The starting design was an 89-residue minibinder that set several of its β-strands against bacterial thioredoxin, a small redox protein.

Target sequence: MSDKIANLTNDTFKSTISSATPTLVDFWAPWCGPCKAIAPILEELATELDGKVKITKVNVDDNDAISAEYGIRAIPTMLLFKGGQLVEQFVGMQPKASLKEKLLAKI

Starting binder sequence: MEEVVFREPDVEVRRKGDEILIVFKKGVFVAKMKPDDNYITIFYKKNGERKIVRLNKRKDLGFPKMEAQGMAPDPNNPDILIILFRRLQ

Structure prediction before any mutation:
């Protein structure tokens, strides 16, 4: 379990994405092979972007209300928030370099 | 060659080679999926009603081992939600 990546739930989601620090939320499920393949990429980025982008996860199997609210119909999907506002969506597998570049461009 | 191997009012399961496509009709939201050794159990909602479909991996699908490759709307029919599985061995 990584100390740098918070697992968000119904109780912690809204307060976390309202932070002034941009927050990336990875919507995933344990049964999803590509979702698990992204996990090491996100661990690396959590370290590299510490203080610039907060990287978090939502397990859709445990938090279907969040998924429904944001219309998550595909996994893996990542949403980037700034001050509680959705500013970018990443659907499907993302190469690390591409994801990092896009995140830095939006912060 | 694609073959329908399971059908209920809200869900149709198709097999194409080593792939299984679980196709959910319009209005379905998948809340949770629990694959185990013998079954794939999917908890979904339609019209506010919670429903369950349970697929026997050997009897219904013919593949005892498989992995989900994700979930996404059908690009040609966005009202249709698809979960794709691929045979492992």
């Amino acid at each position: 379990m990584s100390d740098k990546i918070a697992n968000l739930t119904n109780d912690t989601f809204k307060s976390t994405i309202s932070s002034a620090t941009p927050t990336l939320v990875d919507f995933w499920a344990p049964w999803c092979g590509p979702c698990k393949a992204i996990a090491p990429i996100l661990e690396e980025l959590a370290t590299e972007l510490d203080g610039k982008v907060k990287i978090t996860k939502v397990n859709v199997d445990d938090n279907d209300a969040i998924s429904a609210e944001y219309g998550i119909r595909a996994i893996p999907t990542m949403l980037l928030f700034k001050g509680g506002q959705l500013v970018e969506q990443f659907v499907g597998m993302q190469p690390k370099a591409s994801l990092k570049e896009k995140l830095l461009a939006k912060i | 060659m694609e073959e329908v191997v399971f059908r209920e009012p809200d869900v149709e399961v198709r097999r194409k080679g080593d792939e299984i496509l679980i196709v959910f009709k319009k209005g379905v939201f998948v809340a949770k999926m629990k694959p185990d050794d013998n079954y794939i159990t999917i908890f979904y909602k339609k019209n506010g009603e919670r429903k369950i479909v349970r697929l026997n991996k050997r009897k219904d699908l013919g593949f005892p081992k498989m992995e989900a490759q994700g979930m996404a709307p059908d690009p040609n029919n966005p009202d249709i939600l698809i979960i794709l599985f691929r045979r492992l061995q």

On strand 4 of the binder, Phe29 and Ala31 lay against the target helix around Asp64, while Met33 and Pro35 met the target's Trp31. On strand 7, binder Ala68 and Met71 made backbone hydrogen bonds to target Gly33 and Ile75, respectively. Binder Pro73, Pro78 and Leu81 gathered around target Arg73, and binder Arg50 formed a salt bridge with target Asp64.

All structures and scores here came from computational prediction, and none was confirmed by experiment. Each variant was made by mutating the template, meaning the best binder so far.

The first variant, A31T/M33V, changed an alanine that touched target Asp64 and a methionine that rested on target Trp31. It scored above the starting design and became the template. Both new residues kept the old contacts, including the backbone hydrogen bond from position 33 to target Asp61. Their β-branched side chains may have steadied the strand, though neither mutation was tested alone.

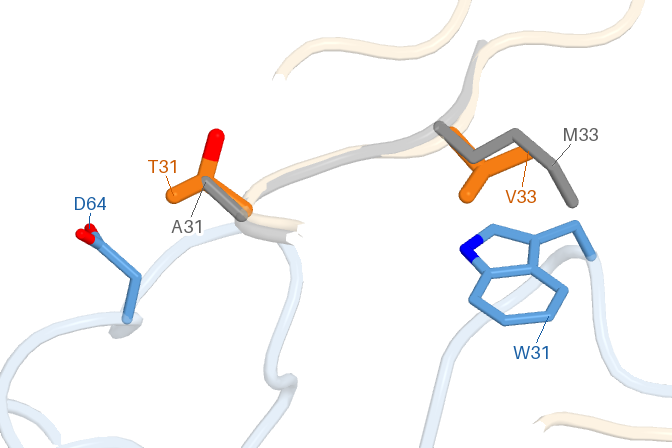
A31T/M33V beside target Trp31 and Asp64, with old side chains in gray, new ones in orange and target residues in blue. These views use one predicted model apiece and draw its polar contacts as dashes; the discussion ignores those that don't recur across predictions.

L84E replaced a strand 8 leucine that had no consistent contact with the target. The variant scored about level with the template and was not kept. The glutamate found no partner either, which probably explained the tolerance. Elsewhere, binder Glu67 reached target Gly33, and binder Met71 left target Trp31.

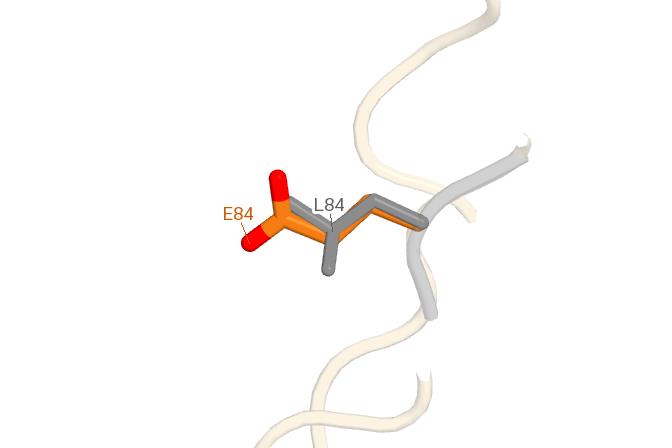
L84E, with no target residue near enough to draw.

V33F put an aromatic ring in place of the valine that touched target Trp31 and hydrogen-bonded through its backbone to Asp61. The score fell far below the template's. The binder could no longer be placed with confidence, suggesting that a rigid ring did not fit where valine and the flexible methionine had.

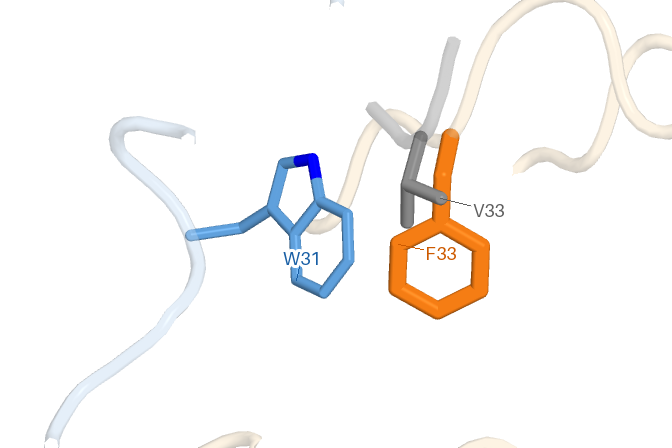
V33F next to target Trp31.

P35I/A72T altered a proline lying against target Trp31 and an alanine that grazed target Arg73 and Ala74. This pair scored above the template and was carried forward. Both positions kept their partners, while binder Glu67 gained contact with target Gly33 and binder Met71 lost it with Trp31. The same shifts had accompanied the neutral L84E, so the contacts did not explain the gain.

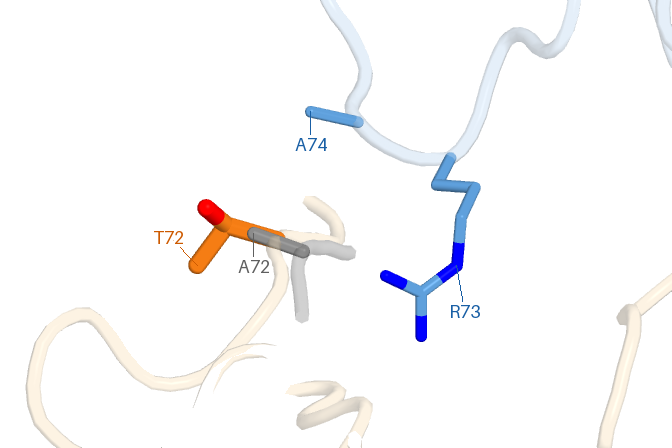
A72T with target Arg73 and Ala74.

P73A removed the proline ring that sat against target Arg73 and Ala74. It came in far below the template. The alanine only brushed Arg73, and a new backbone hydrogen bond from binder Asp79 to that arginine did not compensate. Proline probably supplied both contact surface and backbone rigidity.

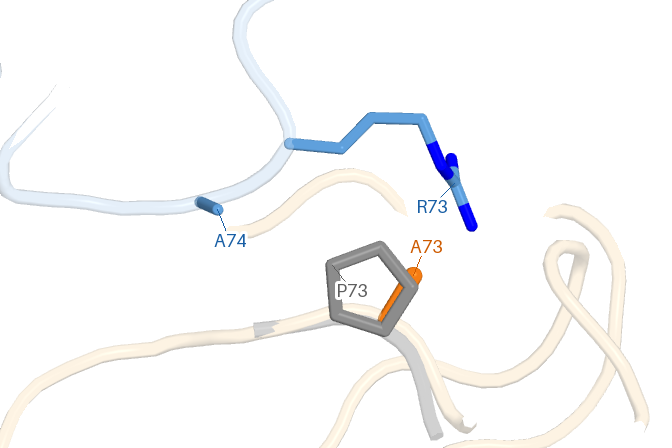
P73A beside target Arg73 and Ala74.

V33F was tried on the updated template, where the valine still met target Trp31 and Asp61. Again it scored far below, with no reliable placement. The changes at binder positions 35 and 72 had apparently made no room for the ring.

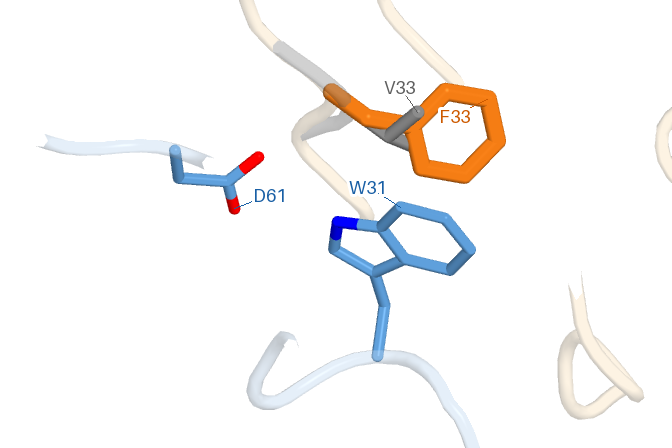
V33F with target Trp31 and Asp61.

T72D/L81E introduced acids at a threonine that skimmed target Arg73 and Ala74 and a leucine that leaned on Arg73. The variant scored far below the template, and its position on the target became uncertain. Despite the nearby positive charge, partly burying carboxylates may have cost too much, though either mutation could have been responsible.

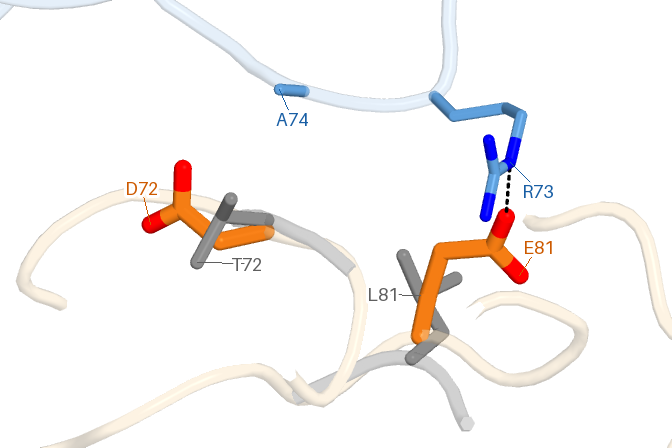
T72D/L81E near target Arg73 and Ala74.

V28D changed a loop valine that made no lasting target contact. The result was far below the template, with no dependable model of the complex. Direct contacts offered no explanation. The valine may have supported the binder's own fold just ahead of strand 4.

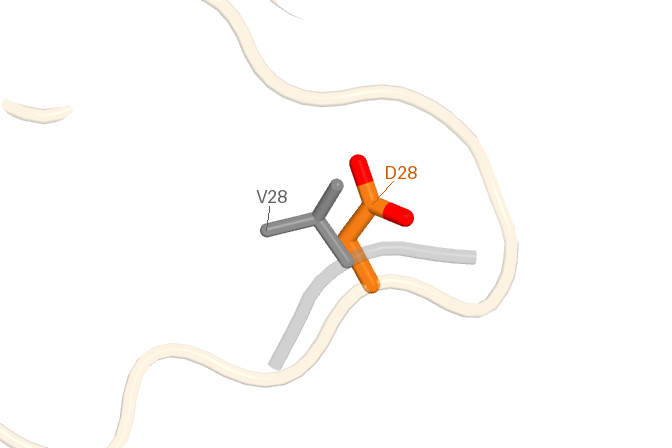
V28D, with no target residue within drawing range.

A68G took the methyl group from the binder alanine that touched target Trp31 and shared a backbone hydrogen bond with target Gly33. It scored above the template and replaced it. Gly68 kept that bond and added one to the backbone of Trp31, while binder Ile83 came into contact with the same tryptophan. Glycine's small size and flexibility likely let the two backbones approach more closely.

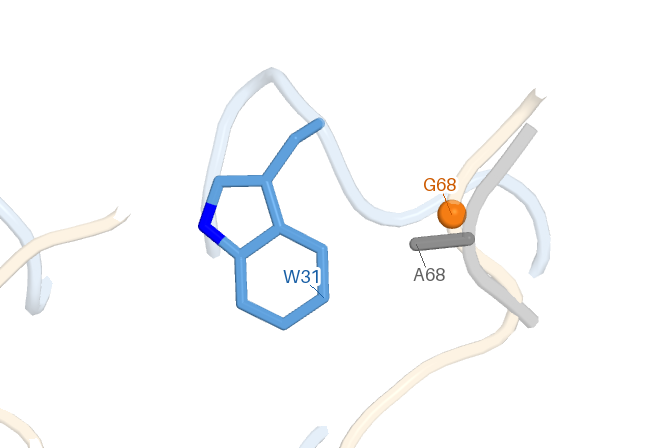
A68G next to target Trp31.

I35G/I83R exchanged two isoleucines that both lay against target Trp31. The score dropped far below the template's, and the prediction settled on no clear arrangement. Removing one side chain and charging the other probably dismantled the nonpolar surface around the indole ring.

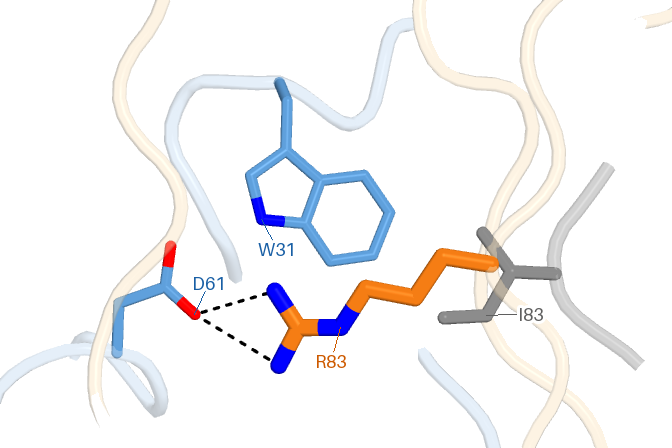
I83R with target Trp31 and Asp61.

P73A was repeated with Gly68 in place, the proline still resting on target Arg73. Once more it scored far below the template. As before, alanine hardly reached the arginine and binder Asp79 gained a backbone hydrogen bond to it, reinforcing the inference that the proline ring mattered.

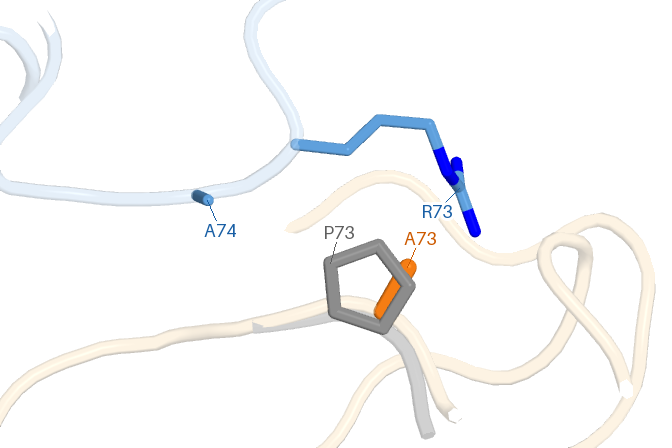
P73A alongside target Arg73 and Ala74.

R50K/M71G changed the arginine paired with target Asp64 and the methionine that now touched target Arg73 while bonding to the backbone of Ile75. This variant landed far below the template and could not be positioned reliably. Since lysine preserved the charge, a loosening of strand 7 by glycine seemed the likelier cause, but the two were not separated.

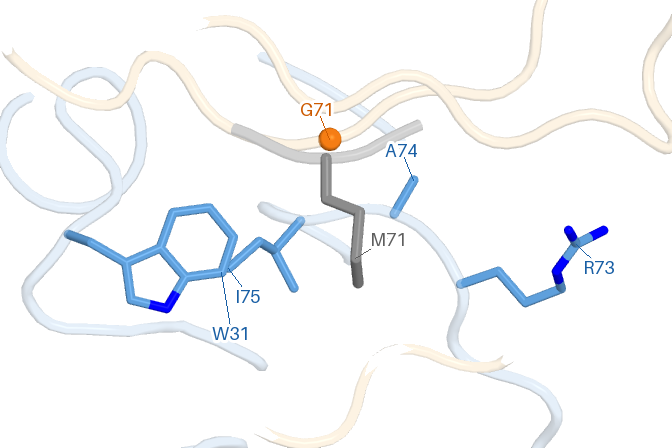
M71G among target Trp31, Arg73, Ala74 and Ile75.

F29M swapped the ring lying on target Ser67 and Ala68 for a flexible chain. The score was essentially unchanged, and the template kept phenylalanine. Methionine touched target Asp64 and Ala68, so this helix surface appeared to accept either large nonpolar side chain.

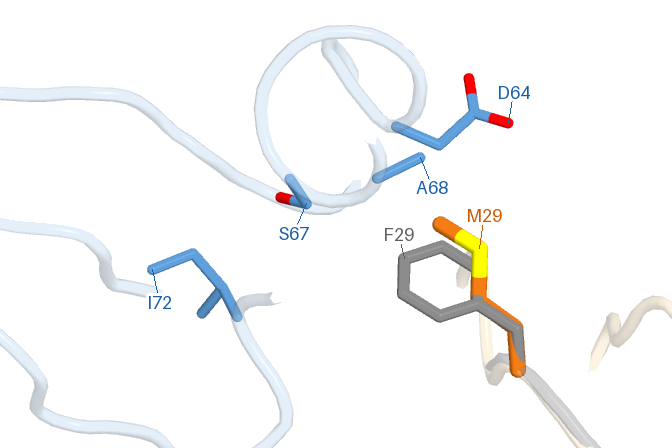
F29M facing target Asp64, Ser67, Ala68 and Ile72.

Q69E/P73I replaced a glutamine in faint contact with target Pro34 and the proline on target Arg73. It scored below the template. Both contacts persisted, leaving the decline unexplained by them. Isoleucine may have supplied proline's bulk without its rigidity, or the added charge may have been unfavorable.

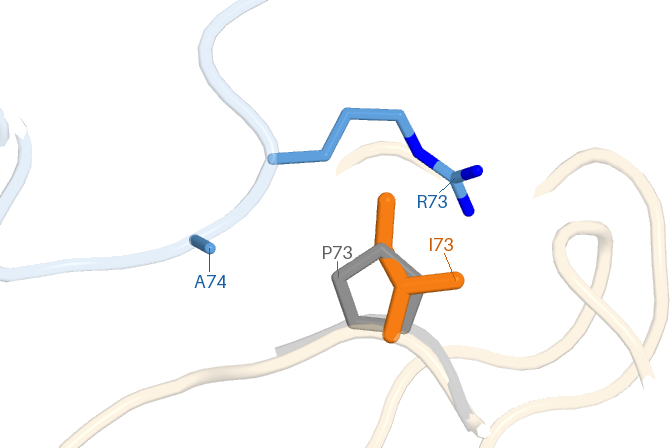
P73I beside target Arg73 and Ala74.

I35P/R50L restored proline where isoleucine touched target Trp31 and removed the arginine that bridged to target Asp64. The pair scored on a par with the template and was not adopted. Proline still met Trp31, whereas leucine made no stable target contact. The salt bridge therefore looked dispensable, unless the mutations offset each other.

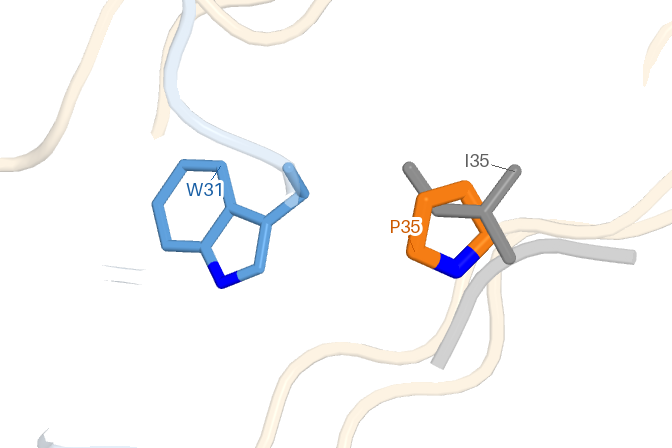
I35P against target Trp31.

G68N/M71F changed the glycine bonded to the backbones of target Trp31 and Gly33, along with the methionine at target Arg73 and Ile75. It scored far below the template, and no trustworthy arrangement emerged. Added bulk at either site could have held strand 7 away from its backbone partners.

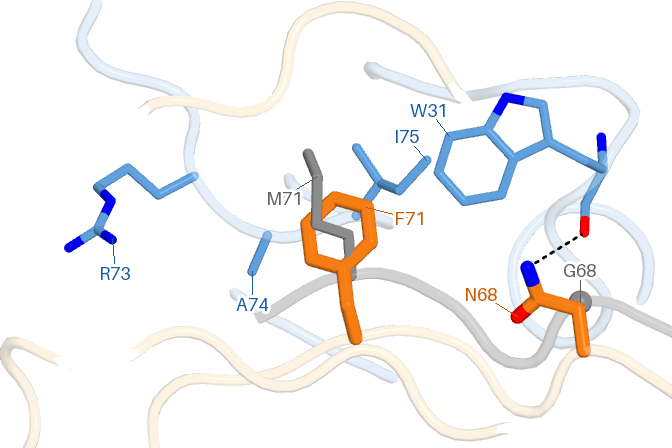
G68N/M71F with target Trp31, Arg73, Ala74 and Ile75.

R50H/L81D mutated the arginine paired with target Asp64 and the leucine on target Arg73. The score came out below the template's. Histidine had no steady target partner, while aspartate stayed against Arg73 and formed a salt bridge with it. As losing Arg50 had been tolerated earlier, the new charge pair may have been a poor substitute for leucine's nonpolar contact, although histidine could also have contributed.

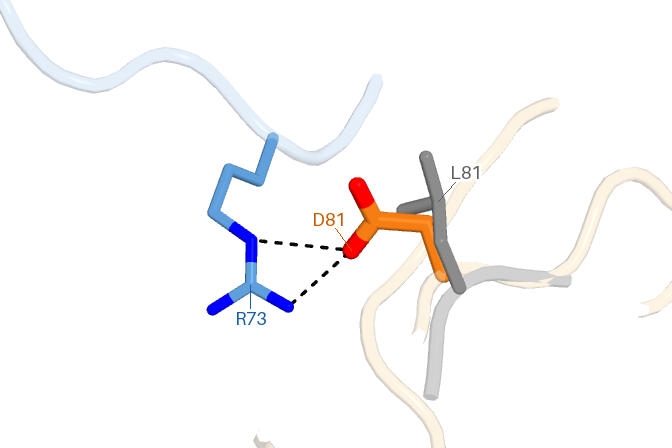
L81D next to target Arg73.

G68M placed a long side chain on the glycine that hydrogen-bonded to target Trp31 and Gly33. The variant fell far below the template, with no convincing placement. Together with glycine's advantage over alanine, this pointed to very little room at that position.

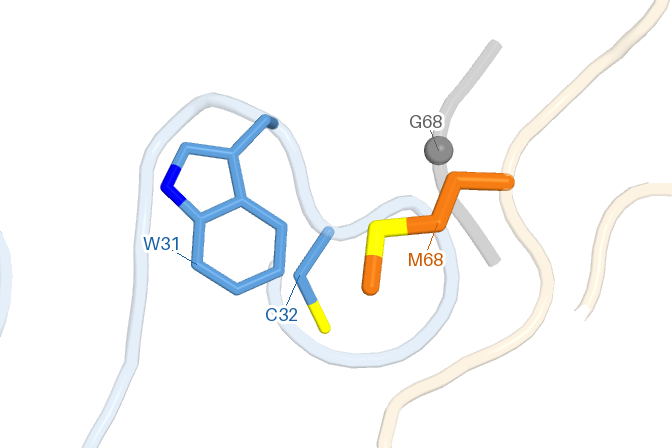
G68M near target Trp31 and Cys32.

The best design overall carried A31T/M33V/P35I/A68G/A72T. It scored far above the starting design, and its interface was predicted with confidence.

Final binder sequence: MEEVVFREPDVEVRRKGDEILIVFKKGVFVTKVKIDDNYITIFYKKNGERKIVRLNKRKDLGFPKMEGQGMTPDPNNPDILIILFRRLQ

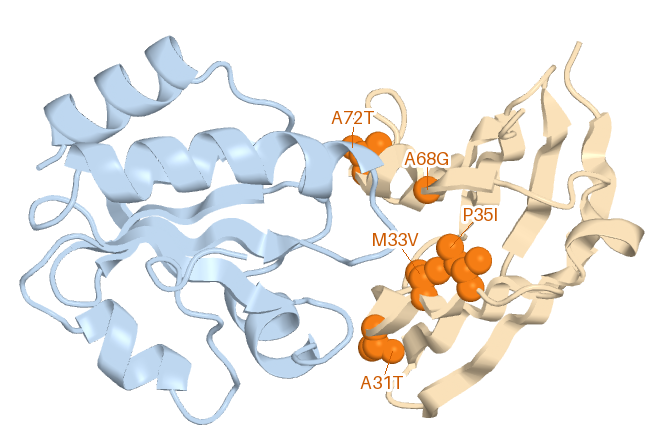
The whole final complex, with the target in pale blue, the binder in pale orange and side chains that differ from the start as orange spheres.

The predictions favored a binder that surrounded target Trp31 with compact nonpolar side chains, here Val33, Ile35 and Ile83, with proline also tolerated at 35 in one pairing. They also favored close backbone pairing, from binder Gly68 to target Trp31 and Gly33 and from binder Met71 to target Ile75. Glycine at 68 was the only gain traced to a single mutation. Target Arg73 was best served by nonpolar contact from binder Met71, Pro73 and Leu81, plus a backbone hydrogen bond from Pro78.

The target helix around Asp64, met by binder Thr31, seemed more forgiving: binder position 29 took phenylalanine or methionine, and the Arg50 salt bridge appeared optional. The binder changes to avoid were phenylalanine at 33, bulk at 68, alanine at 73 and aspartate at 28. On the weaker evidence of paired mutations, the predictions also disfavored acids aimed at target Arg73, glycine or phenylalanine at binder position 71, and stripping or charging the nonpolar surface around target Trp31.